An arginine stands out in the binding site of the target, an FHA domain-containing protein from Comamonadaceae. It lies where a strand gives way to a loop, offering a binder both a positive charge and a long hydrocarbon stem.

Target sequence: MDYEKTMLFKPGMALPKIANSRPAPLTPAAPLQADVKVLSGAAAGRQVSLVKVVTTIGKPGVAVASITKRHHGFVLAHVEGDEKPVLNGESITDVPVTLKDGDRIEVVGTTMLFIQR

The starting design is a 92-residue helical minibinder: SNSESLSDRELSPKLRRRLITAFRRHIARYGAKKFGGNVKAVFRNIKAIIDQAKDMDEFIDPAIYFLASAGLFRVFIDAMEEIEEEAAEEEQ

Modelled complex:
């Protein structure tokens, strides 16, 4: 209830970028295309194209993660639930993490494959 | 759908107003139970991010980390889904 990690932004201040938040090169105009393919569970075989800014995965009320489309790639973040997503066998933190092609994501026991082309 | 990604857009004055409106609403909705009176400070930080960003990527980057650290990442999800739906309706 007292999640007091309120950011230090103040009116009139230039906003700090997240540390090393700017990817080194500006990506050419080539469109980013990616999918998430479910590998296990009742939804195995489903594939979702990541065309929206935000795509949610998981089970509402239990555990939910999100994949956010950015100009330079895709970012996995925890949204709700006691268990954080597992990325390549390791639980992420509350800090959003950049995905790469072939990454394996597990949410609520369901394993998924991130595919970027 | 095959709609162009909102993530590539510059922040026009209209899009800034939509972001401000959406985030104010969802911060109030989710923050009232978590923070009591701190909702205004959270919104002030989000508005500062919106005002400084030139395009959607410059908004999204600091916004996701700020809201994640505040335990309000659901706010980001819901507000961005609202913005995406509004953009899709305008394309029709």
């Amino acid at each position: 209830m007292d999640y007091e990690k309120t950011m230090l932004f103040k009116p009139g201040m230039a906003l700090p970028k997240i540390a090393n938040s700017r990817p080194a090169p500006l990506t050419p105009a080539a469109p980013l295309q990616a999918d998430v393919k479910v590998l296990s569970g009742a939804a195995a075989g489903r594939q979702v194209s990541l065309v929206k800014v935000v795509t949610t995965i998981g089970k509402p009320g239990v555990a939910v993660a999100s994949i956010t489309k950015r100009h330079h790639g895709f970012v996995l973040a925890h949204v709700e639930g006691d268990e954080k997503p597992v990325l390549n066998g390791e639980s992420i933190t509350d800090v959003p993490v950049t995905l790469k092609d072939g990454d394996r994501i597990e949410v609520v026991g369901t394993t998924m494959l991130f595919i970027q082309r | 759908s095959n709609s162009e990604s909102l993530s590539d857009r510059e922040l026009s004055p209209k899009l800034r107003r939509r972001l401000i409106t959406a985030f104010r609403r969802h911060i109030a909705r989710y923050g009232a139970k978590k923070f009591g009176g701190n909702v205004k400070a959270v919104f002030r930080n989000i508005k500062a991010i919106i005002d400084q960003a030139k395009d959607m990527d410059e908004f999204i980057d600091p916004a996701i980390y700020f809201l994640a650290s505040a335990g309000l990442f659901r706010v980001f999800i819901d507000a961005m889904e609202e913005i995406e739906e509004e953009a899709a309706e305008e394309e029709q």

This arginine, target R70, forms a salt bridge with binder D61. The binder's third and fourth helices cover target strand residues, including V54, T68 and V79, and the loop residue P96, while its second helix meets target F9 and L15. All structures and substitution effects described here come from computational prediction, not from measurement.

The first mutant combines S to A at position 7 with A to L at position 68. Once these are made, the predicted interaction is greatly strengthened. Binder A7, in a loop, touches target R70 as well as K69, and L68 in helix 3 keeps the contact with target P96. Leucine may cover that nonpolar ring better, although neither substitution is tested alone. Both are carried forward.

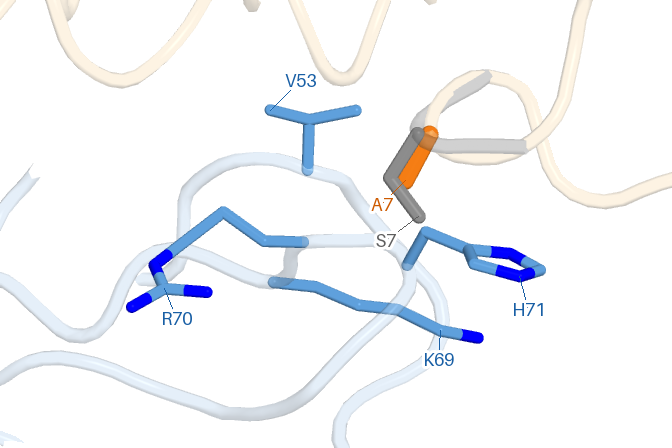
S to A at position 7 near target K69, R70 and H71, with the old side chain gray, the new one orange and target residues blue. Here and below, any dashes link polar atoms that lie close in one sampled model; the text follows the consensus of the predictions, so the two can differ.

A mutant with I to E at position 64 and E to A at position 91 should bind far less tightly than the best design so far. Binder I64, in helix 3, rests against target T68 and P96. Glutamate hydrogen-bonds to T68 but leaves P96, and the pose shifts. Position 91 has no stable contact, so a charge on this largely nonpolar patch is the likelier cause.

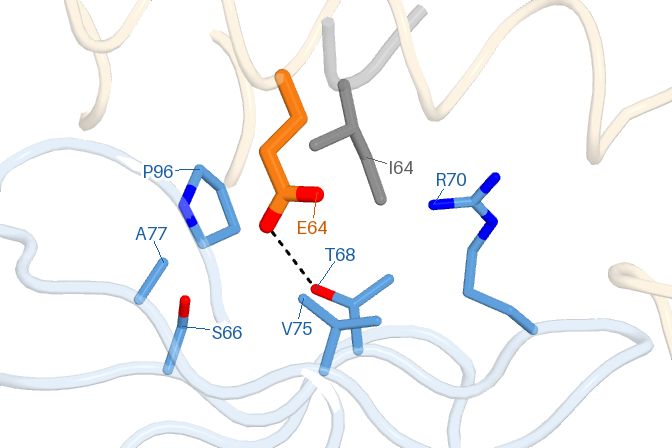
I to E at position 64, with target T68, R70 and P96.

Substituting F to M at position 73 and A to K at position 88 renders the binder more potent in the prediction. In helix 4, methionine keeps target V79 but gives up A77, while K88 makes no lasting contact. Binder L68 now reaches target D94, and Y65 reaches target K17. The flexible methionine may let helix 3 settle, though its share is unresolved. This mutant becomes the best design so far.

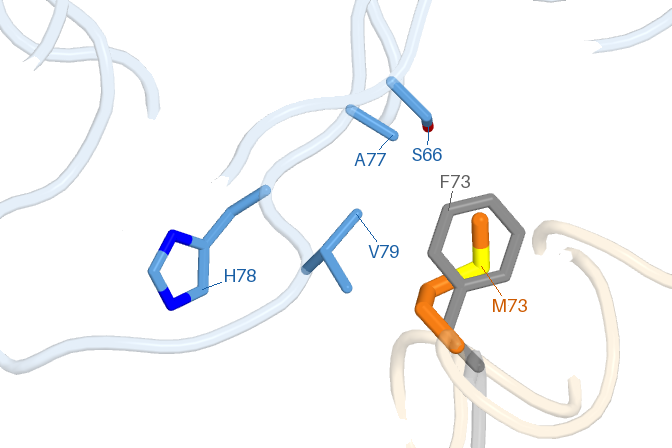
F to M at position 73, beside target A77 and V79.

For I to E at position 64 with E to S at position 81, the model indicates a much weaker interface. Binder E81 only grazes target K52, so serine has little to lose. E64 hydrogen-bonds to target T68 and retains P96, suggesting that contact alone cannot replace a hydrophobic side chain.

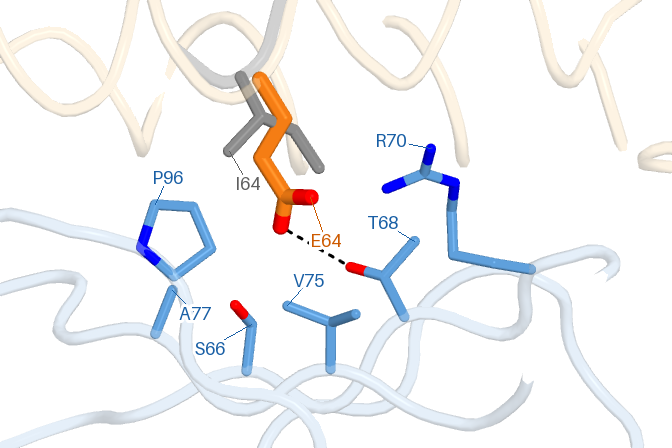
I to E at position 64, among target T68, V75 and P96.

The modeled complex suggests that Y to D at position 65, with L to A at position 68, loosens binding greatly. Binder Y65 lies against target P16, K17, I18 and P96 and hydrogen-bonds to the backbone of K17 and A19, whereas aspartate merely brushes P96. Alanine loses target D94 and V95, and the binder moves. Both substitutions remove nonpolar bulk, so either could be responsible.

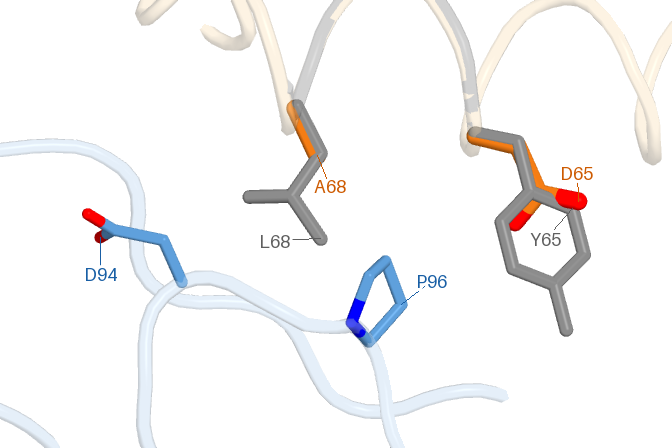
Y to D at position 65 and L to A at position 68 near target D94 and P96, with the old binder superposed on the new pose.

When I to E at position 64 accompanies Y to D at position 65, the predicted interaction is severely undermined. Both carboxylates form salt bridges with target R70 in an altered pose, and neither touches P96. Pairing with the arginine apparently cannot repay the lost hydrophobic cover.

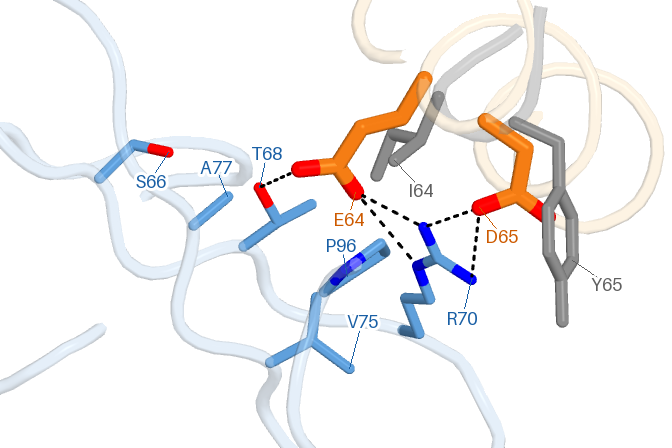
Y to D at position 65 and I to E at position 64 near target T68, R70 and P96, with the old binder superposed on the new pose.

The mutant carrying K to R at position 47 and I to E at position 64 is expected to bind much less tightly. Position 47, in helix 2, stays clear of the target, while E64 again hydrogen-bonds to target T68 in a shifted pose. The same result with different companion substitutions strongly implicates the glutamate.

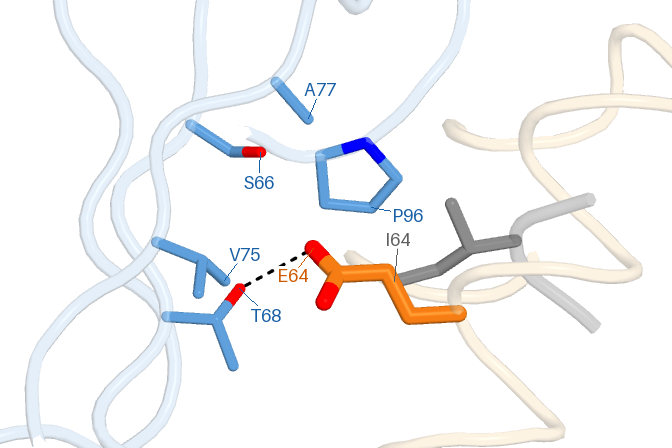
I to E at position 64, shown with target S66, T68 and P96.

Together, D to H at position 8 and D to G at position 61 leave predicted potency about the same. Histidine preserves the loop's hydrogen bond to target H71 and also leans on it. Glycine gives up target K17 and I18 and the R70 salt bridge, but the pose adjusts and binder D57 pairs with R70, perhaps compensating. Neither substitution is kept.

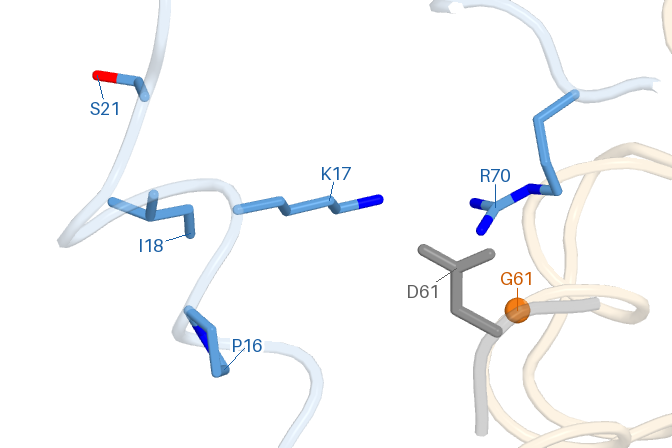
D to G at position 61, near target K17, I18 and R70.

According to the model, Q to S at position 52 with L to R at position 68 weakens the interface sharply. Serine loses helix 2's hold on target L15 and the M13 backbone. Arginine forms a salt bridge with target D94 but abandons V95 and P96 as the pose shifts. That nonpolar surface plausibly suits leucine better, though the two effects are not separated.

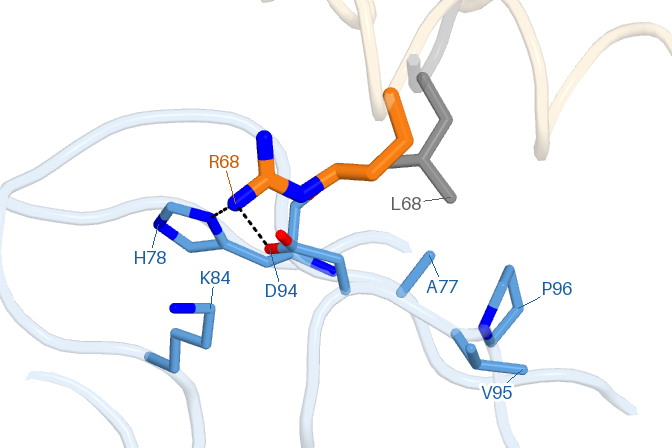
L to R at position 68, beside target D94, V95 and P96.

With I to K at position 49 and E to S at position 84, the modeled complex is far looser. Lysine surrenders the hydrophobic contact with target F9. Serine appears too short to reach target K52 or hydrogen-bond to the V53 backbone, as glutamate does. The pose moves, and the cost cannot be assigned to either substitution.

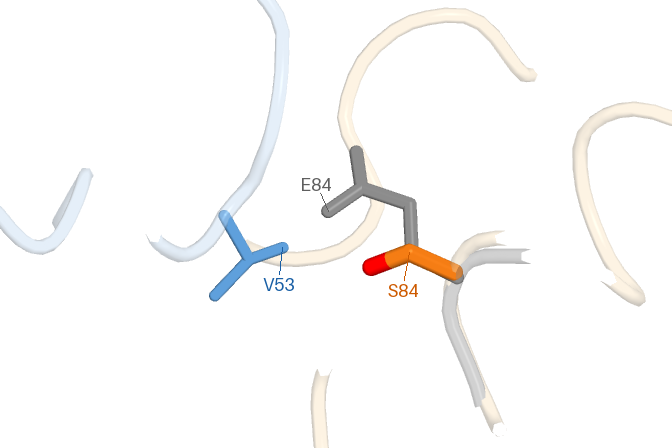
E to S at position 84 near target V53, with the old binder superposed on the new pose.

After Q to K at position 52 and I to V at position 77, the predicted interaction is preserved. Valine, still hydrophobic, keeps target V54, T56 and V79, losing only S66. Lysine drops the target M13 and L15 contacts, which suggests they are dispensable and points toward R68 in the preceding mutant at position 52. The best design so far is unchanged.

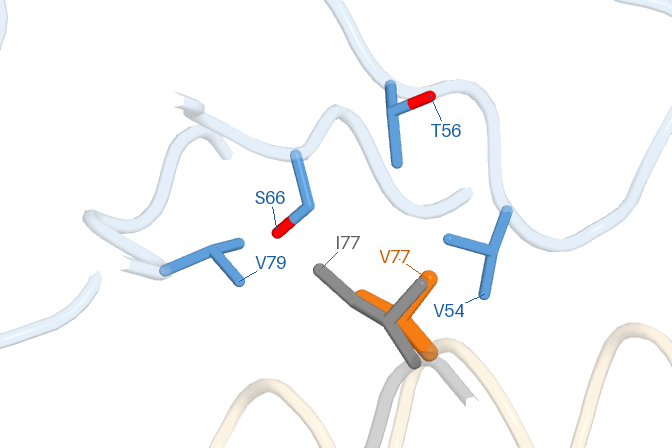
I to V at position 77, against target V54, T56, S66 and V79.

The mutant with A to M at position 41 and F to N at position 76 should bind far more weakly. No reliable pose emerges, so new contacts cannot be read. Binder A41 has no stable target contact, whereas F76 covers target V54 and T68, making the loss of its ring the more plausible cause.

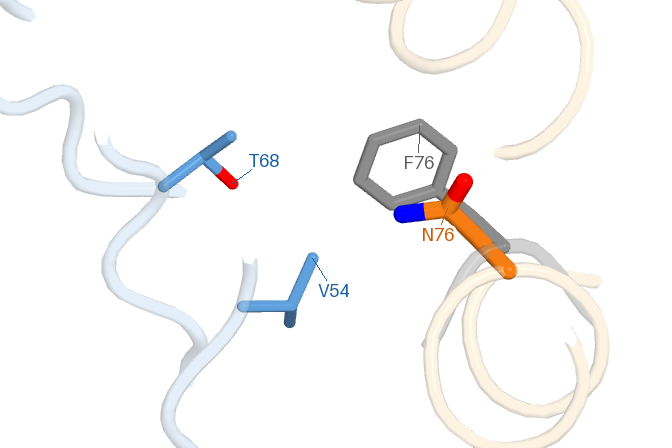
F to N at position 76, with target V54 and T68.

Introducing N to Q at position 45 and P to K at position 62 makes the binder neither more nor less potent in the prediction. Glutamine loses the hydrogen bonds to the backbone of target M7 and L8, and lysine leaves target L15 and P16. The pose shifts and binder I49 releases target F9, so this stretch of the target may contribute little. The mutant is not retained.

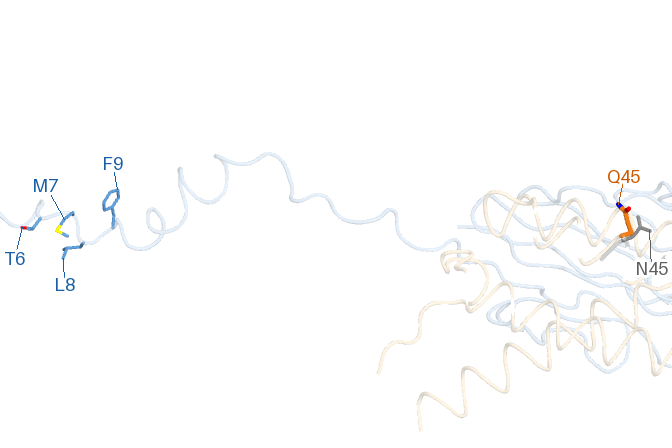
N to Q at position 45, alongside target M7, L8 and F9.

The model finds that Q to E at position 52 with A to I at position 53 greatly weakens the interface. Glutamate moves from target M13 and L15 to P11 and the G12 backbone, while isoleucine, like alanine, scarcely meets L15. Since lysine is tolerated at position 52, these contacts do not explain the result.

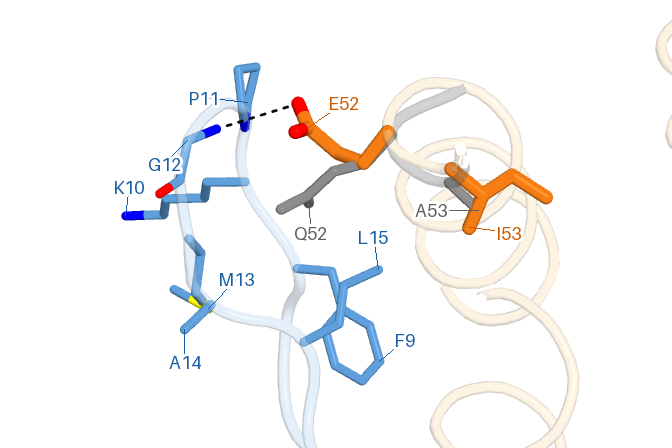
Q to E at position 52 and A to I at position 53, near target P11, G12, M13 and L15.

In the modeled complex, A to M at position 70 with F to T at position 76 loosens binding substantially. Methionine loses target Y3, threonine loses V54 and T68, and the binder repositions. Like asparagine, threonine is small and polar, supporting a need for hydrophobic bulk at position 76, although neither is tested alone.

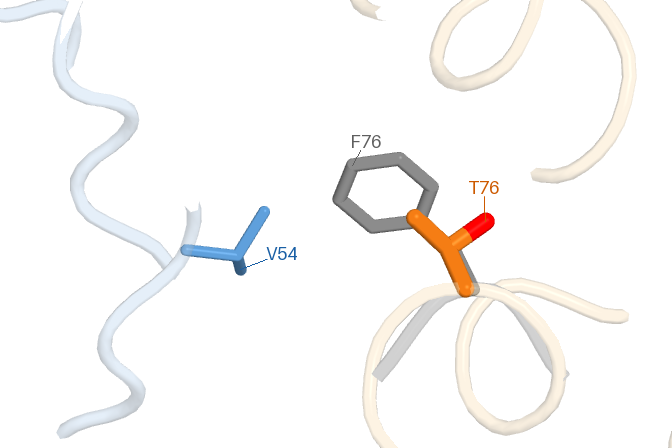
F to T at position 76 near target V54, with the old binder superposed on the new pose.

Once S to D at position 5 and P to L at position 62 are made, the predicted interaction is undermined. Aspartate gains a salt bridge with target K69, while leucine loses target L15 and P16. Lysine at position 62 loses the same contacts without penalty, so the cause remains unclear.

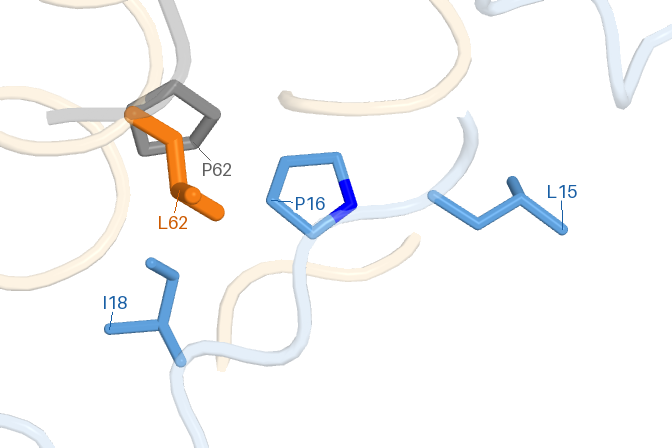
P to L at position 62, near target L15, P16 and I18.

A mutant with N to Q at position 45 and I to M at position 60 should bind about as well as the best design so far. Glutamine still touches target L8 and moves its backbone hydrogen bonding to F9, while methionine rests on target R70 as isoleucine does. Both substitutions conserve the side chain's character, and neither is carried forward.

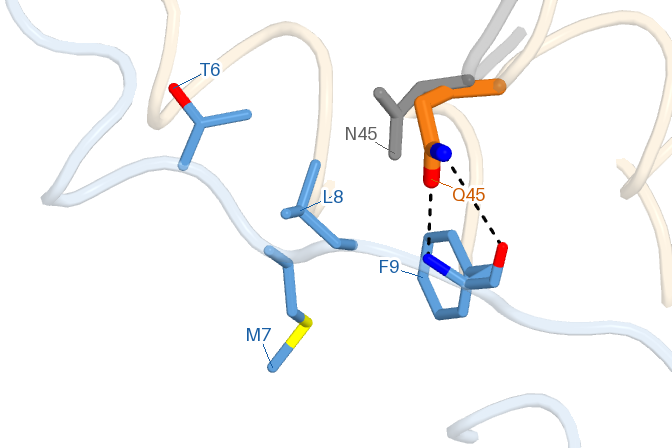
N to Q at position 45, next to target L8 and F9.

The best design overall is the third mutant, which carries A7, L68, M73 and K88 and is predicted to bind far better than the start, with a confidently modeled interface.

Its sequence is: SNSESLADRELSPKLRRRLITAFRRHIARYGAKKFGGNVKAVFRNIKAIIDQAKDMDEFIDPAIYFLLSAGLMRVFIDAMEEIEEEAKEEEQ

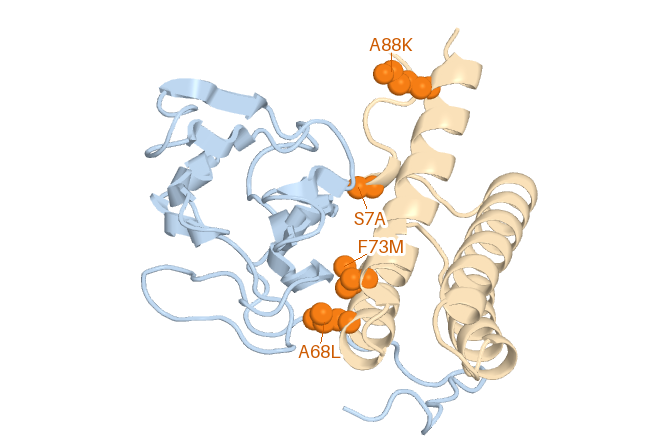
The final complex, with the target pale blue, the binder pale orange and the side chains that differ from the start as orange spheres.

The predictions favor a hydrophobic core presented by binder helices 3 and 4. I64, Y65 and L68 surround target P96, with the tyrosine also hydrogen-bonding to the adjoining loop. F76 covers target V54 and T68, and M73 and isoleucine or valine at position 77 meet target V79. Alanine at position 7 and the long E84, which reaches the target V53 backbone, may help at the edges. Binder positions 8, 45, 60 and 61 accept some variation, while positions 52 and 62 give mixed results. The predictions most consistently disfavor glutamate at position 64, and also count against aspartate at 65, alanine or arginine at 68, and small polar residues at 76, although each is seen only in combination. New salt bridges to target R70 or D94 do not appear to repay the loss of this nonpolar packing.